A protein surface that mixes exposed hydrophobic side chains, polar loops and arginines poses an awkward chemical problem. A binder must cover the greasy parts while compensating the polar groups for the water they lose. Our example is such a site on a bacterial nitroreductase, paired with a 68-residue minibinder.

Target sequence: MAEGNYVKADLTLLGKDHIHAYQDTDGEVGYLWNGVPTLLLTTVGRRTGARRTTALIFARDGDDYLVVASTGGSPRDPDWYLNLSANPAVEIQVRAQHLQVVARTASDDEKPRLWKIVTDVWPNYDLYQSRTTRRIPVVVLSPA

Starting binder sequence: LKAELEAIFAKYESDSSDPISVDVDLDSLVITVKNAEEFLKEYFGGSKKLGNFVLKEITKDLVVFEDQ

In silico complex, binder last:
């Protein structure tokens, strides 16, 4: 088994507490989580129409933002990925900036390059991929 | 949540030489362990919660909690 560098998780600020701190401070608290940049993604629930906000690690590729639908190597796609697949016009918050973006799943041809970009930010994605046969999607978020 | 999880891991590591780790994929907390069902039973007493995180999925070697 090949494991890349492993970064130990910071358990201090998690889940909805992370999201609330991010929102309350325009990312002054929460933008850097575990030393890496995060954004807030808001999608529309594919069944309910309700807006759902999730914090995600991100990387940049030119003007695009990259997020990874890994769920720590779970065999299931996360709900936010299913939501944005059904409705790709979504919103992100990066620090104080709020952006409308259009989401797409990275193609097989571009994924190896993008995977290197996201693993340079968070090496644990290689570990997560080793845990599952699901091909973990990389999502490209392009400003609208 | 941190103190609770660290106490569970300390007890597990005292009891076993098998590896255990926790990963956070932001709104998901994922524990990797040799036998996930035994781990949950032995160290959580069948509890489906860890702080605000709720048990969402269990595989052979993963216990997945999600916030909400």
């Amino acid at each position: 088994m090949a494991e890349g560098n492993y970064v130990k998780a910071d358990l201090t600020l998690l889940g909805k507490d992370h999201i609330h701190a991010y929102q309350d401070t325009d990312g002054e608290v929460g933008y850097l989580w575990n030393g890496v940049p995060t954004l807030l993604l808001t999608t529309v629930g594919r069944r309910t129409g309700a807006r759902r906000t999730t914090a995600l690690i991100f990387a940049r590729d030119g003007d695009d933002y990259l997020v990874v639908a890994s769920t720590g190597g779970s065999p299931r796609d996360p709900d936010w990925y299913l939501n944005l697949s059904a409705n790709p016009a979504v919103e992100i918050q990066v620090r104080a900036q709020h952006l409308q973006v259009v989401a797409r799943t990275a193609s097989d041809d571009e994924k190896p390059r993008l995977w290197k970009i996201v693993t340079d930010v968070w090496p644990n994605y290689d570990l997560y991929q080793s845990r599952t046969t699901r091909r973990i999607p990389v999502v490209v978020l392009s400003p609208a | 949540l941190k103190a609770e999880l660290e106490a569970i891991f300390a007890k597990y590591e005292s009891d076993s030489s098998d590896p255990i780790s926790v990963d956070v994929d932001l709104d998901s907390l994922v524990i990797t362990v040799k036998n996930a069902e035994e781990f949950l039973k032995e160290y959580f007493g069948g509890s489906k919660k860890l702080g605000n995180f709720v048990l969402k999925e269990i595989t052979k070697d993963l216990v997945v909690f999600e916030d909400q």

Every structure and every effect on binding described here comes from computation, not experiment. All substitutions are in the binder, and each mutant is built from, and compared with, the best design so far.

## Mutant 1: L1K and K2M

The L1K/K2M mutant is predicted to bind less tightly than the starting design. At the binder's N-terminus, L1 rests against target L14, and K2 against target L11. The mutant has no reliable modelled pose, so its contacts are unknown. Placing a charge beside a leucine is one plausible cost.

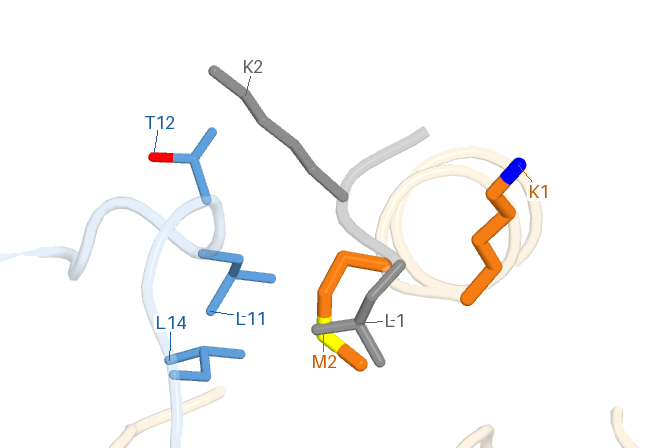
L1K and K2M near target L11, T12 and L14, with old side chains gray, new ones orange and target residues blue. Throughout, dashed lines are the polar contacts of just the one model drawn; a bond that most other predictions lack is treated as absent in the text.

## Mutant 2: S14A and L62F

Given S14A and L62F, the binder is predicted to bind worse. Its helical S14 makes no lasting target contact, while L62, on strand 4, only grazes target G73, S74 and R131. A rigid ring may fit poorly there, but the mutant cannot be placed confidently enough to tell.

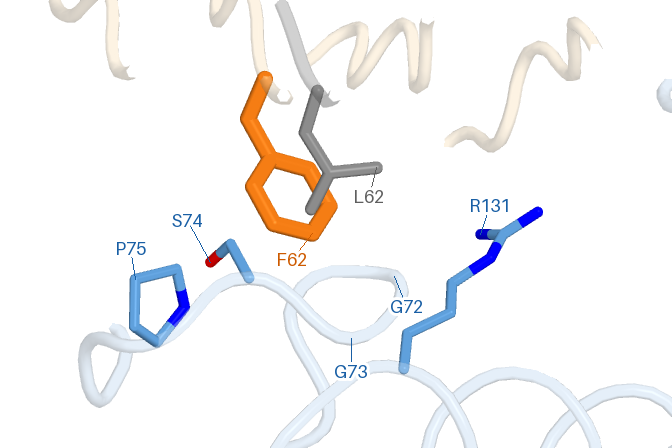
L62F beside target G72, G73, S74, P75 and R131.

## Mutant 3: L26R and T32Q

With L26R and T32Q, the starting design is roughly matched in predicted binding. The binder's loop residue L26 sits against target H18, W33, T38, A55, L56 and I57. Arginine keeps only L56 and reaches target P78 and W80 instead. On binder strand 2, Q32 preserves threonine's hydrogen bond to target R131 and adds packing against it. Leucine's extensive contacts appear replaceable.

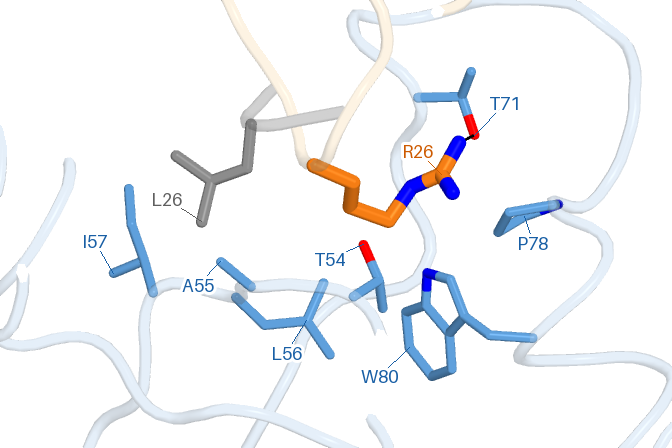
L26R among target A55, L56, I57, P78 and W80.

## Mutant 4: E57M and E66K

Together, E57M and E66K greatly reduce predicted affinity. Both binder glutamates form salt bridges with target R76, and E57, on strand 3, also hydrogen-bonds to target S74 and lies against P75. No dependable pose emerges. Removing both acids while bringing a lysine near the arginine may be too much at once.

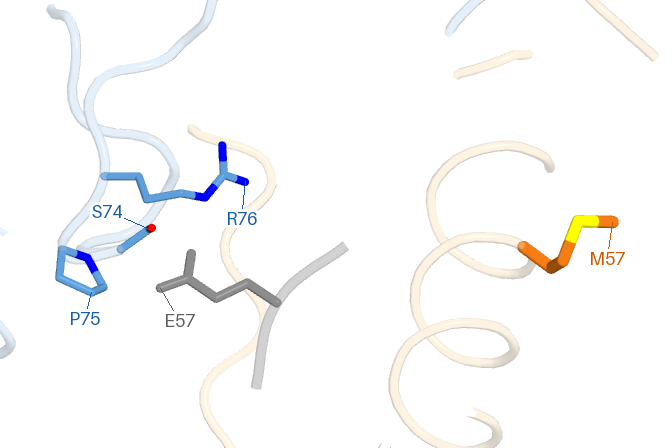
E57M, laid onto the earlier design's pose, near target S74, P75 and R76.

## Mutant 5: D23E and L26F

For D23E with L26F, computed affinity holds about steady. On binder strand 1, E23 gives up aspartate's salt bridge to target R131 but hydrogen-bonds to target N124 and Y128. F26 touches the same residues as leucine, while binder D67 loses its packing on target G15 and K16. Gains and losses may cancel.

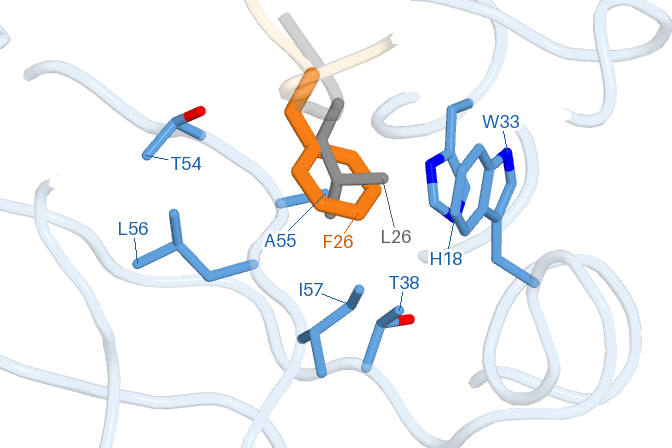
L26F among target H18, W33, T38, A55, L56 and I57.

## Mutant 6: D23E and V30A

We expect D23E with V30A to weaken binding. V30, on binder strand 2, covers target G72, and alanine may be too short to do so. Because D23E was tolerated with another partner, suspicion falls on V30A, though there is no trustworthy pose to check.

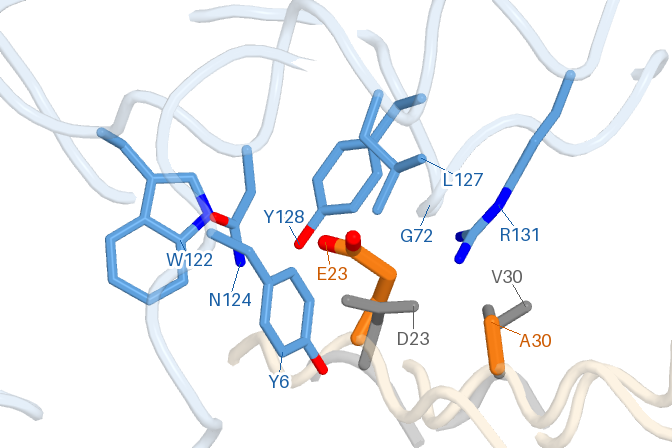
D23E and V30A, laid onto the earlier design's pose, near target G72, N124, Y128 and R131.

## Mutant 7: K56I and D67E

The K56I/D67E complex is predicted to be less tight. Binder K56 lies along target R76, while binder D67 nestles against target G15 and K16 and hydrogen-bonds to the K16 backbone. Such a bond depends on reach, so an extra methylene could disturb it, but the mutant's placement is uncertain.

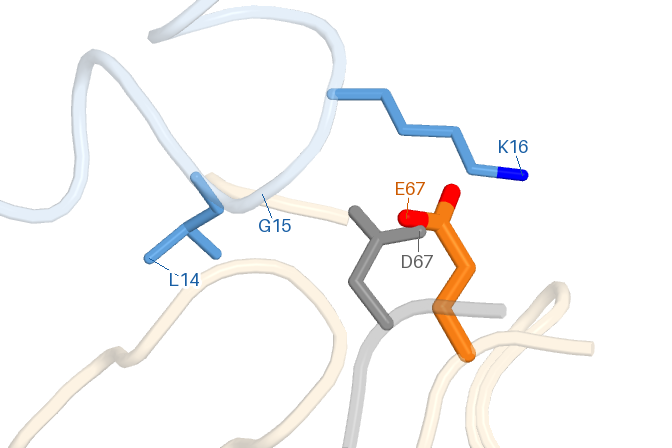
D67E beside target L14, G15 and K16.

## Mutant 8: F53E and E57Q

A binder carrying F53E and E57Q is expected to bind far worse, and it finds no convincing pose. F53, on strand 3, covers target L14, a job that suits a carboxylate poorly. Glutamine at binder position 57 also removes a charge facing target R76. We cannot separate the two effects.

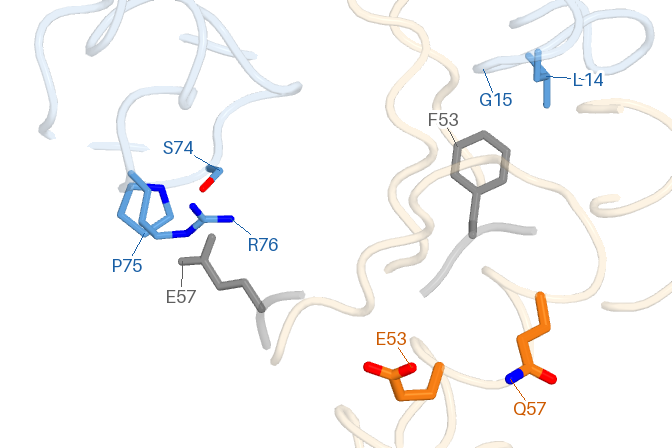
F53E and E57Q, laid onto the earlier design's pose, near target L14, S74, P75 and R76.

## Mutant 9: E57Y and V64H

Against E57Y with V64H, the starting design is by far the better predicted binder. Tyrosine replaces an acid facing target R76, and histidine replaces a strand 4 valine that just brushes target S74. Two larger side chains might crowd this loop, but without a reliable pose neither can be blamed.

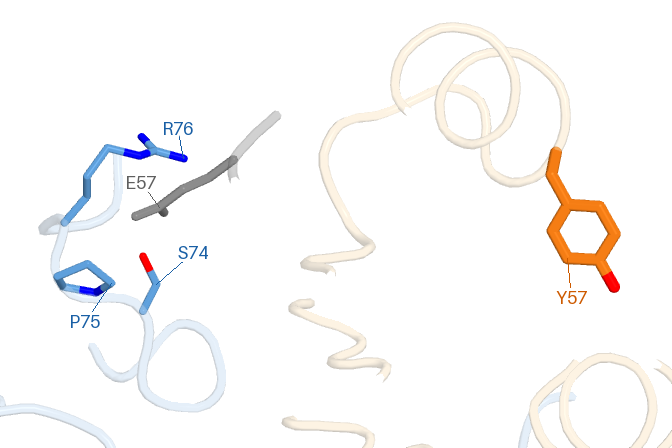
E57Y, laid onto the earlier design's pose, near target S74, P75 and R76.

## Mutant 10: E57K and D67S

E57K with D67S is computed to lower affinity. Lysine puts a positive charge where the binder faces target R76, and serine may fall short of the target K16 backbone. Both explanations are inferences, since the mutant's position is unresolved.

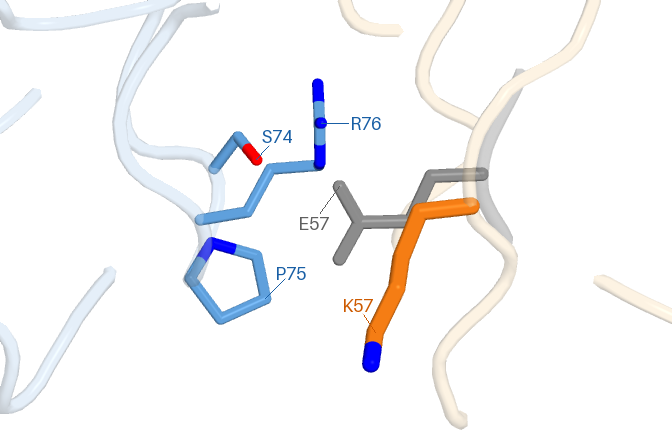
E57K beside target S74, P75 and R76.

## Mutant 11: D25L and L62S

Predicted affinity declines with D25L and L62S. D25, on binder strand 1, hydrogen-bonds to target S70 and the backbone of T71, which a leucine side chain cannot do. That seems a likelier cost than trimming the lightly engaged L62, although no firm pose supports it.

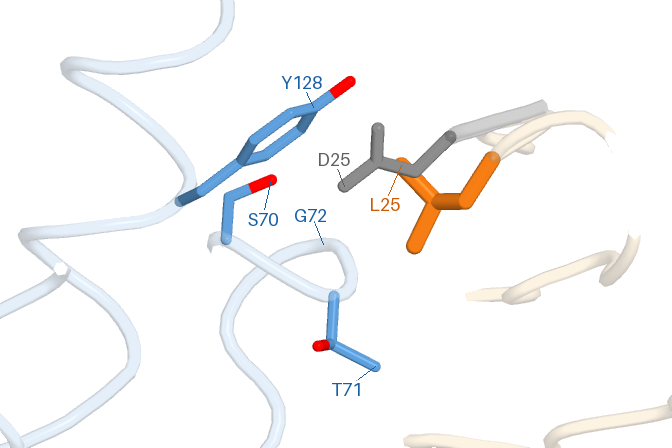
D25L near target S70, T71, G72 and Y128.

## Mutant 12: L26G and E57Y

We expect L26G with E57Y to strengthen binding greatly. Glycine gives up leucine's packing and only skims target T54, A55 and L56. Y57 loses the salt bridge but still hydrogen-bonds to target S74 and lies against P75 and R76, both good partners for an aromatic ring. Binder D25 gains packing on target S70 and G72, and binder K2 on target T12, while binder V24 leaves target A9.

Perhaps glycine lets the loop relax and neighbouring residues seat more closely. E57Y fared very differently in mutant 9, so context matters and the credit belongs to the pair. Both substitutions are carried forward in the new best design so far.

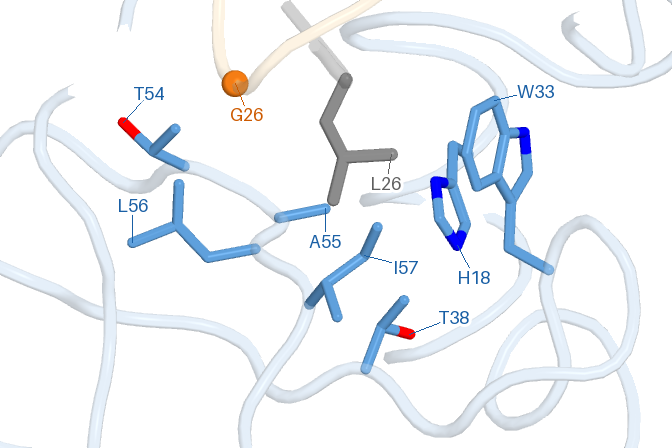
L26G among target H18, W33, T38, A55, L56 and I57.

## Mutant 13: G26R and D67L

The G26R/D67L mutant is predicted to bind much less tightly than the best design so far, and lacks a credible pose. Arginine restores bulk to the binder loop, and leucine's side chain cannot hydrogen-bond to the target K16 backbone. R26 was tolerated in mutant 3, but on a different background, so either change could be responsible.

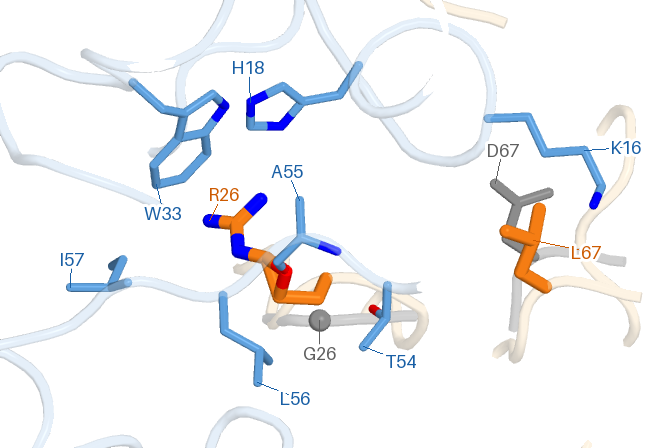
G26R and D67L near target K16, H18, W33 and L56.

## Mutant 14: D23E and D27N

With D23E and D27N, the binder is expected to bind worse. E23 retains its links to target Y128 and R131 and adds hydrogen bonds to target Y6 and N124. In the binder loop, N27 still hydrogen-bonds to target T54 but loses aspartate's salt bridge to target R52. That loss may outweigh the gains, which also include a salt bridge from binder K56 to target D79.

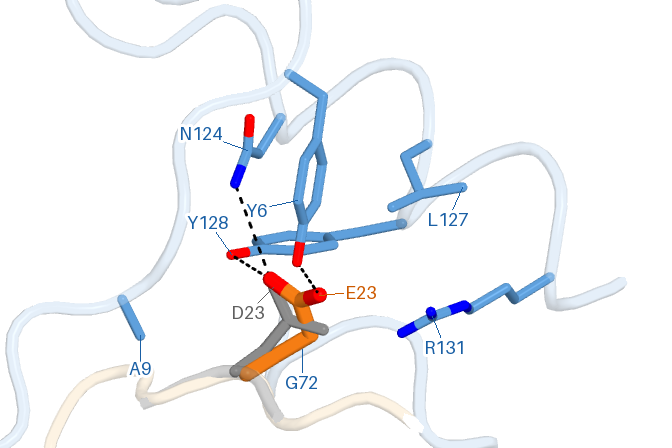
D23E near target Y6, N124, Y128 and R131.

## Mutant 15: L1F and L29Y

If L1F and L29Y are introduced, the best design so far remains much the stronger predicted binder. F1 contacts target L14 as leucine did. On strand 2, Y29 turns a glancing touch on L14 into packing and hydrogen-bonds to the target G15 backbone. Binder F53, however, loses L14. The added rings may crowd it out, though the contacts hardly explain so large a drop.

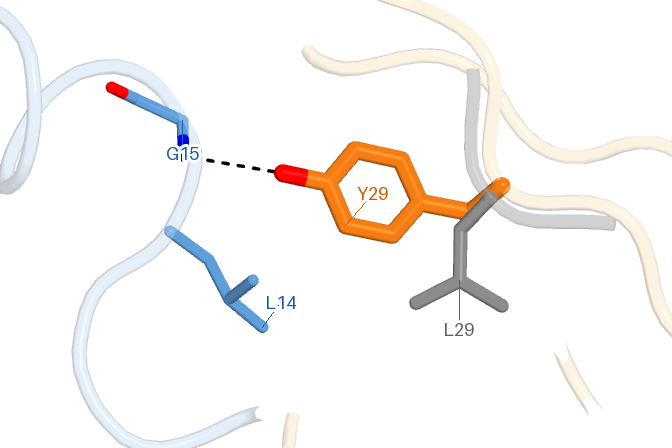
L29Y beside target L14 and G15.

## Mutant 16: K2Q and D23Y

K2Q with D23Y reduces modelled affinity. Q2 keeps lysine's contacts with target L11 and T12. Y23 leans on target T71, G72 and Y128 but forfeits the salt bridge to R131 and the hydrogen bond to Y128. Along the same binder strand, V22 loses target L11, V24 loses target W33, and D25 loses its hydrogen bond to target S70. Despite some new contacts elsewhere, the ring seems to unseat this strand.

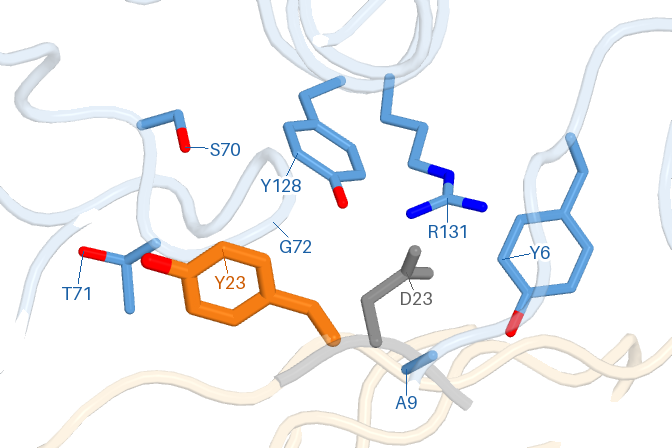
D23Y among target Y6, S70, T71, G72, Y128 and R131.

## Mutant 17: D27Q and Q68E

For D27Q with Q68E, computed affinity falls. Like asparagine, Q27 keeps the hydrogen bond to target T54 without the salt bridge to R52, again suggesting that the charge matters. At the binder's C-terminus, E68 also loses the backbone hydrogen bond that Q68 makes to target K16.

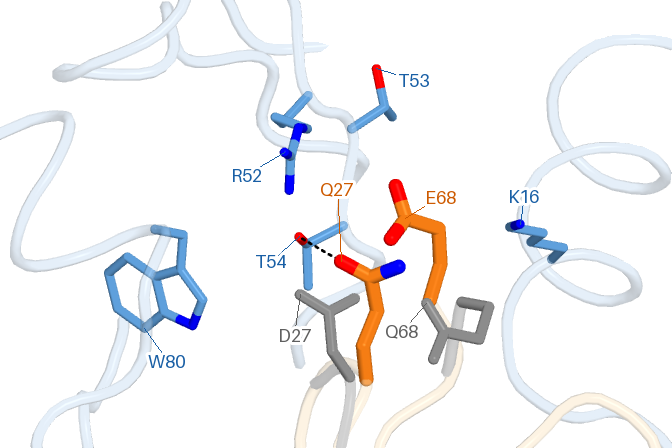
D27Q and Q68E near target K16, R52 and T54.

## Mutant 18: S21H and L62Q

We expect S21H with L62Q to strengthen binding. On binder strand 1, S21 is only marginally in contact, whereas H21 hydrogen-bonds to target E3 and R131 and rests on Y6. Q62 keeps leucine's packing on target S74 and adds a hydrogen bond to the G72 backbone. Binder K2 and D25 lose their packing on target T12 and G72, respectively. Both new side chains seem to have the reach and polarity to engage nearby groups, and both are kept.

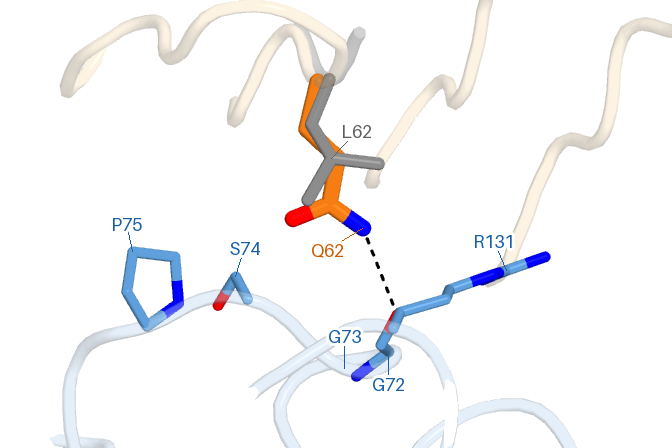
L62Q beside target G72, G73, S74, P75 and R131.

## What the target asks of a binder

The best design overall carries S21H, L26G, E57Y and L62Q. It has a confidently modelled interface and is predicted to bind far better than the starting design.

Final binder sequence: LKAELEAIFAKYESDSSDPIHVDVDGDSLVITVKNAEEFLKEYFGGSKKLGNFVLKYITKDQVVFEDQ

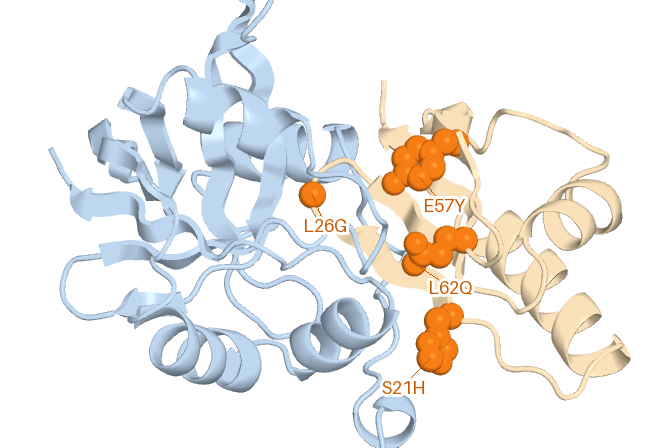
The final complex, with the target pale blue, the binder pale orange and side chains that differ from the start as orange spheres.

Since substitutions came in pairs, preferences at single positions remain inferences. The predictions favor a binder whose strand 1 follows the target closely: H21 reaching target E3 and R131, an acid at 23 near target Y128 and R131, and D25 bonding to the target's S70–G72 loop. They favor an acid at binder position 27 for target R52, and aspartate at 67 against the target K16 backbone.

The target's hydrophobic patch of L11, L14 and W33 is covered by binder L1, L5, V22, V24 and F53. Along the target's G72–R76 loop, the predictions favor binder Y57 and Q62, which combine packing with hydrogen bonding, with the tyrosine accompanied by glycine at 26.

They disfavor charges or extra rings around target L14, lysines facing target R76, and replacing the binder's acids at 23, 25, 27 and 67 with neutral side chains. Added contacts alone are a poor guide, especially when existing ones are lost along the way.